Target, a bacterial dihydrofolate reductase: MKTSIVGFAKNMVIGKNQDMPWGHGLKDDLRHFKELTTGQAIIMGSKTYESLGRPLPNRQNIVISRTPSVIEGVTVVDSLDKAYAAVEPGRETFVIGGGQIYKLAMDTIDRIIATEVEGEYGGDVFFPPIDPSVWREVSREHHDADERNTHAFDFVTYERI

Starting design, a 64-residue minibinder: MNFSGLSDAAIQGAKEFYLKYMLPKKKEEAMKEFGMTDEQYKEFSNFVYAVVRLFFDDVPDYNQ

A model of the two together, with the target as the first chain:
């Protein structure tokens, strides 16, 4: 199973100045991400890894980079196909960004797990259009803003038709 | 999320702050100790939460 896991606003923006446009206040989104990806493989571009600054624990961290490098706790490859081949047996695959990697992965993933944040935000990185002739929405769970979450959002799952 | 530029010491300091003040719900003690306004605490604690949840798997979630 190959999944892109992503948060985006109504205008499809995912990034603003290498950060999330809505900030860090969606605690249930962080819990959701951690629960889904722990024990699995995560695939990211080099800019996304630079924003993390270190590997996430208890996951196979795979970074796509043109530059050969050795990073402790990280598998570095130079293509998405090599990233998929590097996933250890028994792990699901999660593509976690950034925008270029989400775009490259659109033709190869089976599923999109989206956190759809209410509102429109300024930004410079976008998730690709989710074409309803290719992707079917199979679930949607609404969350209001509350003490744990600074913004309202939906957890949405899309599957390839 | 942008955590670039955080030292290992800063990451560990975030964990210590979370365990000492956030998990046991000691917001007022933290504000007094560090001279924070309510808004400063809110912003700082949201950032600390993200750091702790992403980079540590041995820390319980903030009870909600």
């Amino acid at each position: 199973m190959k999944t892109s896991i992503v948060g985006f606003a109504k205008n499809m923006v995912i990034g603003k100045n290498q950060d999330m446009p809505w900030g860090h206040g969606l605690k249930d989104d962080l819990r959701h991400f951690k629960e889904l990806t722990t024990g699995q493989a995560i695939i990211m571009g080099s800019k996304t890894y630079e924003s993390l600054g270190r590997p996430l624990p208890n996951r196979q961290n795979i970074v796509i980079s043109r530059t050969p490098s050795v990073i402790e706790g990280v598998t570095v490859v130079d293509s998405l196909d090599k990233a998929y081949a590097a996933v250890e047996p028994g792990r699901e695959t999660f593509v976690i960004g950034g925008g270029q990697i989400y775009k490259l992965a659109m033709d190869t993933i089976d599923r999109i797990i989206a956190t759809e944040v209410e509102g429109e935000y300024g930004g410079d990185v976008f998730f690709p259009p989710i074409d309803p002739s290719v992707w079917r929405e199979v679930s949607r769970e609404h969350h209001d803003a509350d003490e744990r979450n600074t913004h309202a959002f939906d957890f949405v799952t899309y599957e390839r038709i | 999320m942008n955590f670039s530029g955080l030292s290992d010491a800063a990451i560990q300091g975030a964990k210590e702050f979370y365990l000492k003040y956030m998990l046991p719900k000691k917001k007022e003690e933290a504000m007094k100790e560090f001279g924070m306004t309510d808004e400063q605490y809110k912003e700082f604690s949201n950032f600390v939460y993200a750091v702790v949840r992403l980079f540590f798997d041995d820390v319980p979630d903030y009870n909600q």

The site on the target combined hydrophobic residues (Met20, Leu30, Phe33, Leu52, Leu56) with basic ones (Lys27, Arg31, Lys34, Arg54, Arg148), spread over helices and loops. The binder met it with its N-terminal loop, helices 1 and 3, and its C-terminal tail. All structures and outcomes came from computation, and none was measured experimentally. Each trial was built on, and compared with, the best design so far, called the working design.

Trial 1 made p.Phe55Val in helix 3, where phenylalanine lay against target Leu52, Arg54 and Leu56. The modelled interaction got weaker. Valine reached only Arg54, suggesting that it was too short to cover the two leucines.

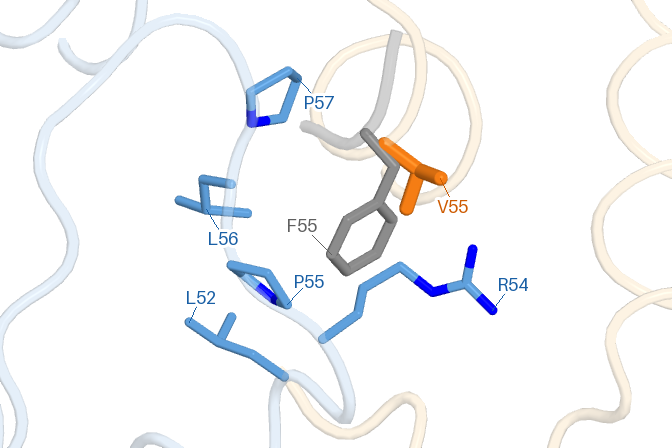
p.Phe55Val near target Leu52, Arg54 and Leu56, with the old side chain gray, the new one orange and target residues blue. Here and below, any dashes link polar atoms that lie close in one sampled model; the discussion ignores those that don't recur across predictions.

Trial 2 introduced p.Ala50Gly/p.Phe55Ala in helix 3. Binder Ala50 grazed target His24 and Leu30, while binder Phe55 covered the leucine patch. The variant was a far poorer predicted binder and could not be placed reliably on the target. Glycine may have loosened the helix and alanine removed hydrophobic surface, but the effects were not separable.

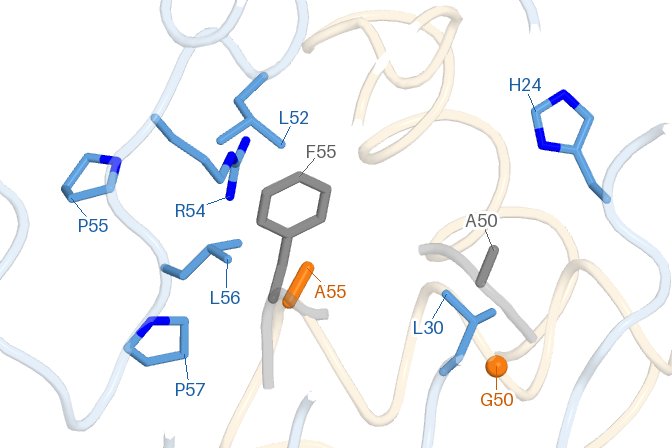
p.Ala50Gly/p.Phe55Ala with target His24, Leu30, Leu52, Arg54 and Leu56.

Trial 3 made p.Asn63Asp at a tail position with no lasting target contact. The modelled interaction got stronger, and the edit entered the working design. Aspartate found no steady partner either, and binder Asn2 eased away from target Asp19. These contacts did not explain the gain, although added negative charge may have suited the basic site at longer range.

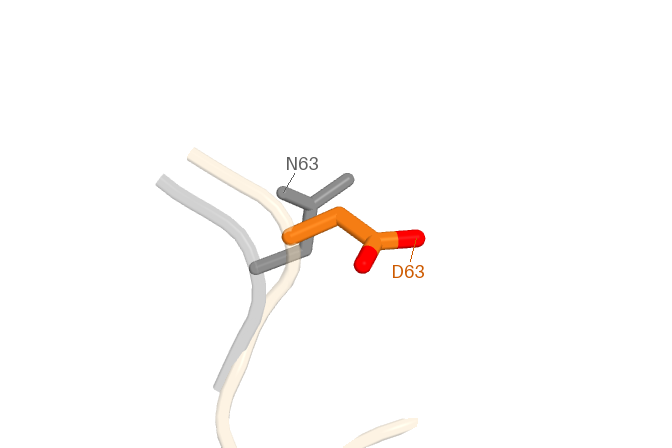
p.Asn63Asp, with no target residue near enough to be drawn.

In trial 4, p.Asn2Leu/p.Asp61Leu changed both ends of the binder. Asn2 brushed target Gln18, Asp19 and Ser51, and binder Asp61 formed salt bridges with target Arg31 and Arg148. The result was expected to be a much weaker binder. Leu2 rested against target Gln18, Asp19 and Thr48, Leu61 held no contact, and the backbone hydrogen bonds to target Ser51 rearranged. Either the lost bridges or the shifted N-terminal loop could have been responsible.

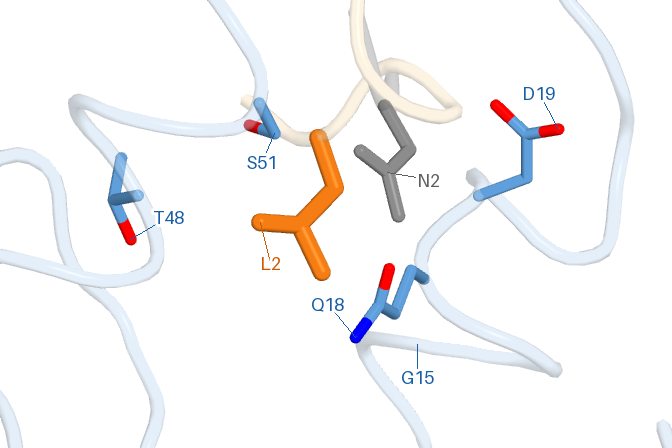
p.Asn2Leu near target Gln18, Asp19 and Thr48, with the old binder overlaid on the new pose.

Trial 5 tested p.Asn46Asp/p.Arg53Trp in helix 3. Asn46 touched target His24 and Gly25 and hydrogen-bonded to Lys27; binder Arg53 bonded through its backbone to target Lys34, with their like charges close together. The modelled interaction was essentially unchanged, and neither edit was kept. Asp46 formed a salt bridge with target Lys27, and Trp53 lay across target Leu30, Arg31 and Lys34. However, binder Asp57 lost its bridge to that same Lys34 and some packing, so gains and losses may have cancelled.

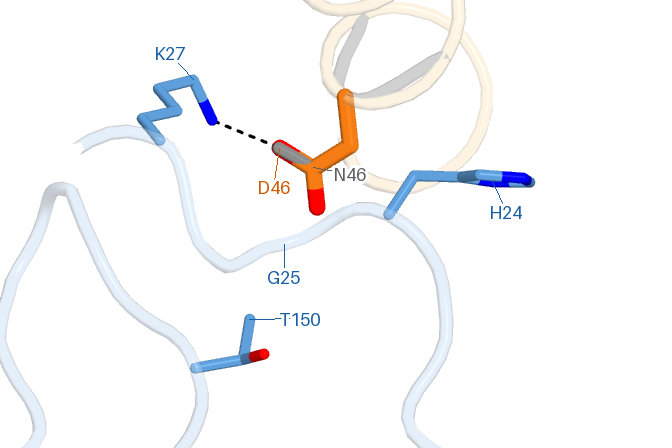
p.Asn46Asp beside target His24, Gly25 and Lys27.

Trial 6, p.Asn2Ser/p.Arg53Glu, replaced the loosely engaged asparagine and reversed the charge next to target Lys34. It gave a poorer predicted binder. Ser2 hydrogen-bonded to the backbone of target Gln18 and Asp19, and Glu53 bridged to target Arg31. As in trial 4, binder Phe3 and Ser4 gave up their backbone bonds to target Ser51 while binder Leu6 gained one, a shift that may have outweighed the new pairings.

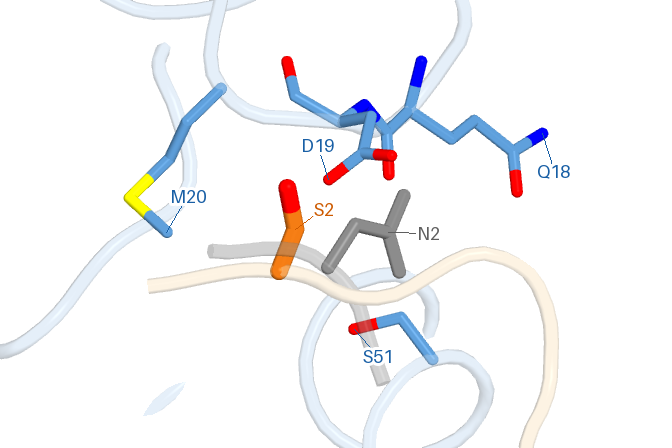
p.Asn2Ser near target Gln18, Asp19 and Ser51, with the old binder overlaid on the new pose.

Trial 7 made p.Asn2Gln/p.Phe55Trp, enlarging the residue near target Asp19 and the ring on the leucine patch. The modelled interaction weakened. Gln2 gained hydrogen bonds to target Asp19 and His24, and Trp55 kept the old ring's partners while adding target Pro55 and Pro57. Binder Leu6, however, lost its backbone bond to target Arg54. Accommodating the larger side chains may have disturbed their neighbours.

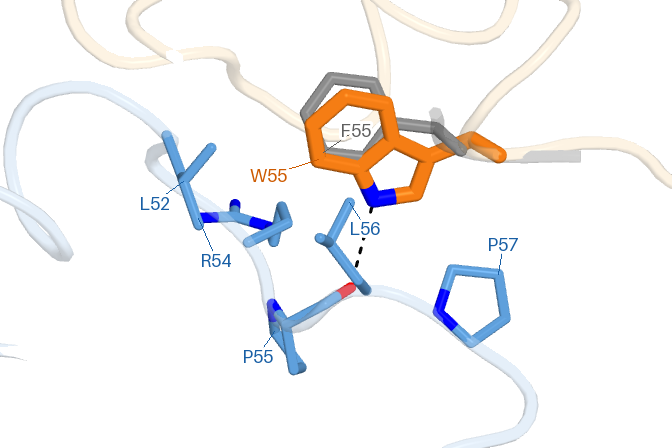
p.Phe55Trp among target Leu52, Arg54, Pro55, Leu56 and Pro57.

Trial 8 combined p.Arg53Met/p.Tyr62Glu. Arg53 sat by target Lys34, and Tyr62, in the binder's tail, leaned on target Lys27. This was a better predicted binder, and both edits joined the working design. Met53 kept the backbone bond without the like charge, and Glu62 added a salt bridge to Lys27, although binder Asn46 and Asp57 lost their links to these lysines. Improved charge complementarity was the likely reason, but neither edit was tested alone.

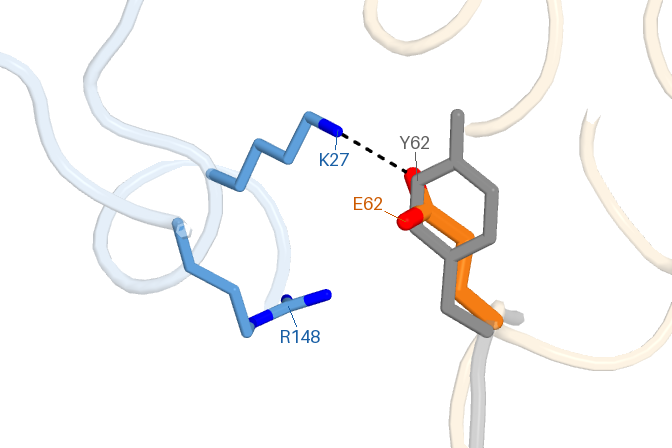
p.Tyr62Glu with target Lys27 and Arg148.

Trial 9 introduced p.Leu6Pro/p.Tyr49Met. Leu6, in the N-terminal loop, made a backbone bond to target Arg54; Tyr49, in binder helix 3, lay on target Lys27 and Leu30 and hydrogen-bonded to Arg148. The modelled interaction got much weaker. Pro6 kept its bond, but Met49 retained only Lys27, and the binder's N-terminus shifted. Loss of the tyrosine contacts and a backbone stiffened by proline were both plausible causes.

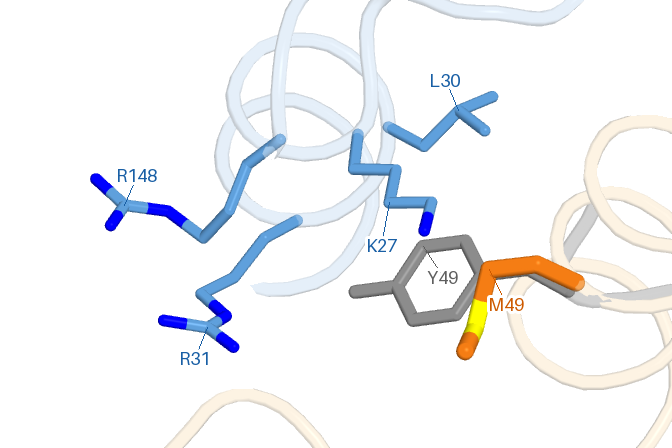
p.Tyr49Met beside target Lys27, Leu30 and Arg148.

In trial 10, p.Asp8Tyr replaced the helix 1 aspartate that formed a salt bridge with target Arg54. The variant was expected to be a far weaker binder. Tyrosine made no stable contact, and binder Phe55 slipped off target Leu52. Binder Asp63 also lost a bridge to target Arg31 that was by then present in the working design. The charge pair at position 8 probably anchored this side of the interface.

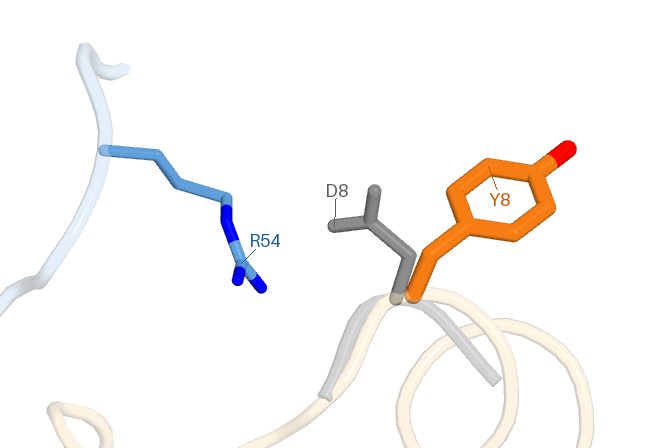
p.Asp8Tyr next to target Arg54.

Trial 11 made p.Asp8Glu at the same partner of target Arg54. The modelled interaction stayed about as strong, and aspartate was retained. Glutamate preserved the salt bridge, suggesting that charge mattered more here than side-chain length.

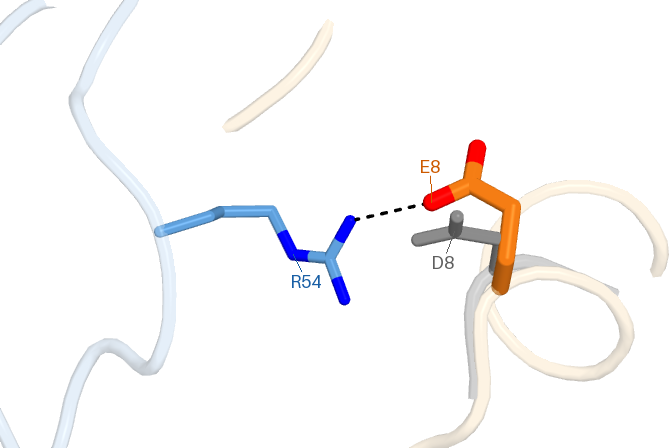
p.Asp8Glu next to target Arg54.

Trial 12 tested p.Phe47Ile in helix 3, where the ring rested on target His24. The variant was a comparable predicted binder and was not adopted. Isoleucine only skimmed the histidine, so that packing probably contributed little.

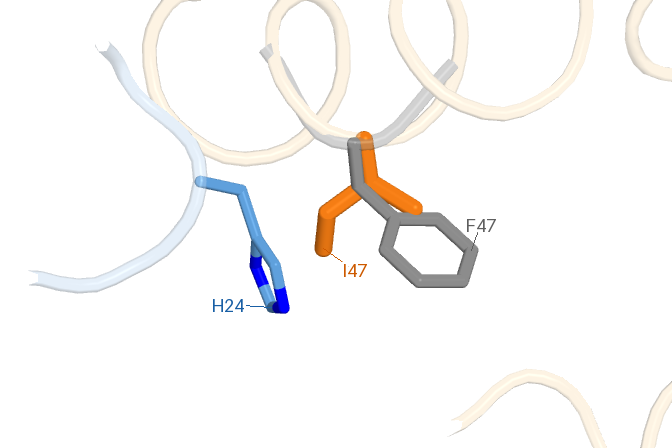
p.Phe47Ile beside target His24.

Trial 13, p.Asp8Asn/p.Tyr49Phe, altered the groups that bonded to target Arg54 and Arg148, respectively. A poorer predicted binder resulted. Asn8 offered a hydrogen bond in place of the salt bridge, while Phe49 kept the ring packing but lacked the hydroxyl for Arg148. Both edits roughly preserved shape, which pointed to one or both polar interactions as the cause.

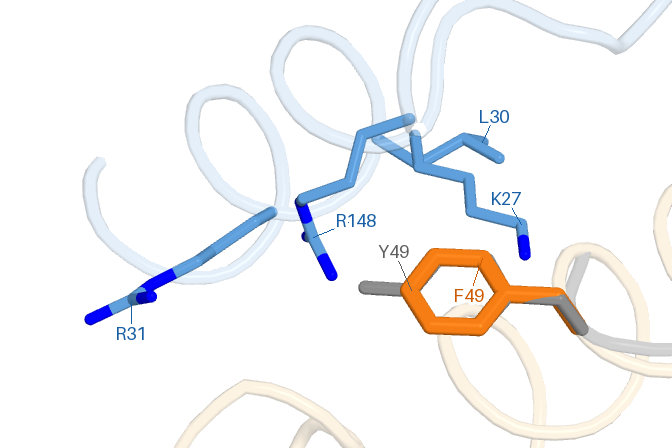
p.Tyr49Phe with target Lys27, Leu30 and Arg148.

Trial 14 made p.Tyr49Phe/p.Asp57Gln, removing the same hydroxyl and a tail carboxylate; Asp57 had hydrogen-bonded to target Asn58. The modelled interaction became far weaker. Gln57 kept that bond and also touched target Pro57, but target Arg148 lost its bonds to both binder position 49 and binder Asp61. This double loss may explain the larger drop than in trial 13, though neither trial isolated an edit.

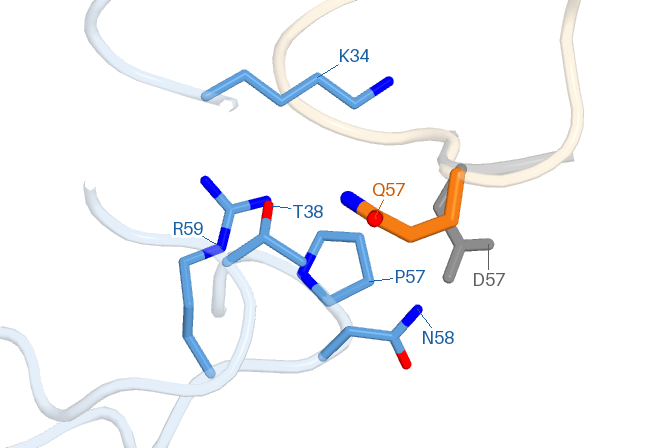
p.Asp57Gln near target Lys34, Pro57 and Asn58.

In trial 15, p.Phe47Val/p.Asp63Glu changed the ring on target His24 and the aspartate bridged to target Arg31. The variant was expected to bind about equally well, and the working design stood. Valine still touched the histidine, whereas Glu63 had no regular partner. Negative charge at position 63 may therefore have counted for more than the particular bridge.

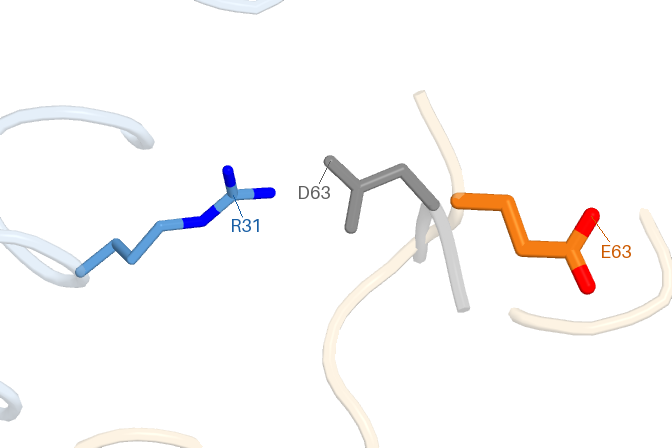
p.Asp63Glu near target Arg31.

Trial 16 introduced p.Met1Asn/p.Met53Pro. Met1 nestled against target Met20 and His24, and binder Met53 made the backbone bond to target Lys34. This was a much poorer predicted binder, with no dependable bound arrangement. Proline probably distorted helix 3, although losing the hydrophobic N-terminal side chain could also have contributed.

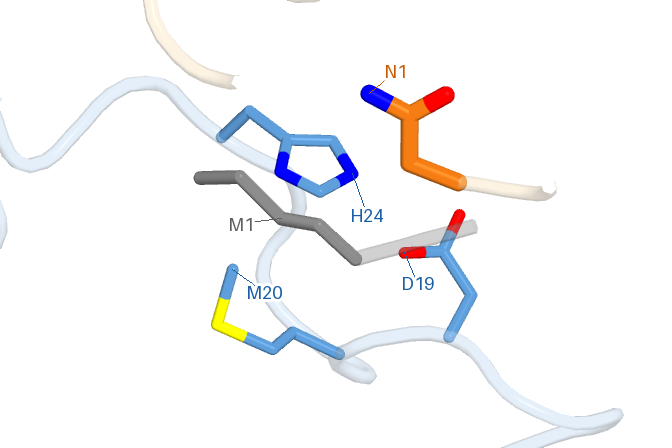
p.Met1Asn with target Asp19, Met20 and His24.

Trial 17 applied p.Asp61Phe to the tail residue that bridged target Arg31 and Arg148. The modelled interaction got weaker. The ring lay against Arg31 but could replace neither salt bridge. In line with the leucine variant in trial 4, this suggested a preference for an acid between the arginines.

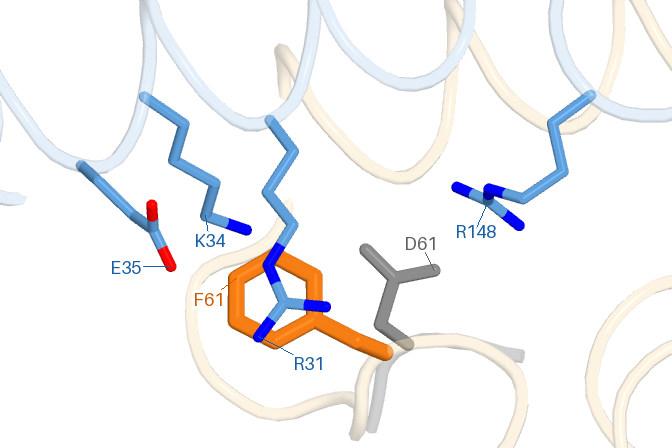
p.Asp61Phe near target Arg31 and Arg148.

Trial 18 made p.Asp63Trp at the tail's other partner of target Arg31. The variant was expected to be a weaker binder. Tryptophan lost the bridge and settled against target Arg148, packing that apparently did not compensate for the missing charge. The neutral asparagine had likewise done less well than aspartate here.

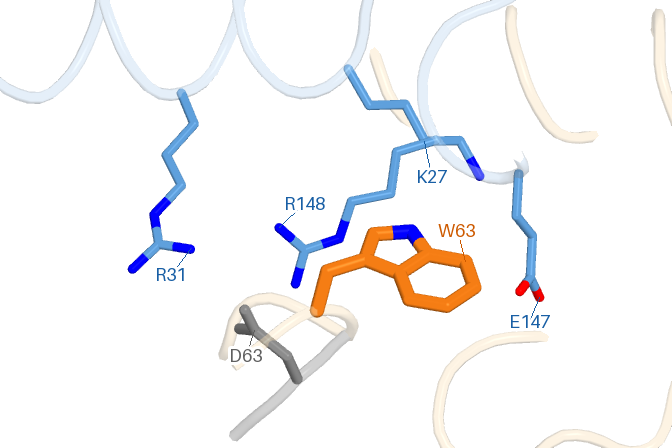
p.Asp63Trp with target Lys27, Arg31 and Arg148.

The best design carried p.Arg53Met/p.Tyr62Glu/p.Asn63Asp. It was a far better predicted binder than the starting design, and its interface was modelled with confidence.

Final design: MNFSGLSDAAIQGAKEFYLKYMLPKKKEEAMKEFGMTDEQYKEFSNFVYAVVMLFFDDVPDEDQ

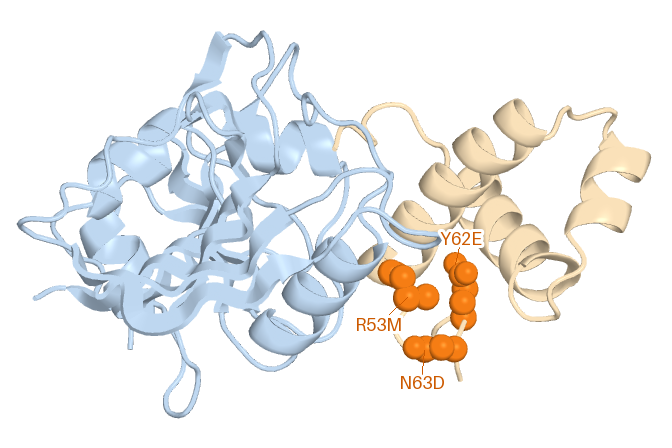
The final complex, with the target pale blue, the binder pale orange and the side chains changed by p.Arg53Met/p.Tyr62Glu/p.Asn63Asp as orange spheres.

Overall, the predictions favored a hydrophobic helix face flanked by acids that complemented the target's basic residues. Binder position 8 needed aspartate or glutamate opposite target Arg54, and position 61 did best with aspartate between target Arg31 and Arg148. Position 63 preferred negative charge even without a steady salt bridge. Binder Glu62, facing target Lys27, and neutral Met53, beside target Lys34, were favored as a pair.

In helix 3, the predictions favored phenylalanine at position 55 over target Leu52 and Leu56; valine fell short, and alanine and tryptophan appeared only in poorer double variants. Binder Leu54 covered target Leu30, Phe33 and Leu56 but was never varied. Tyrosine at binder position 49 supplied both packing and a hydrogen bond, although its value was inferred only from paired edits, while position 47 tolerated smaller hydrophobic residues. The predictions argued against exchanging the acids at 8, 61 and 63 for bulky neutral side chains and, less certainly, against glycine or proline in helix 3 and edits that shifted the N-terminal loop along target Ser51.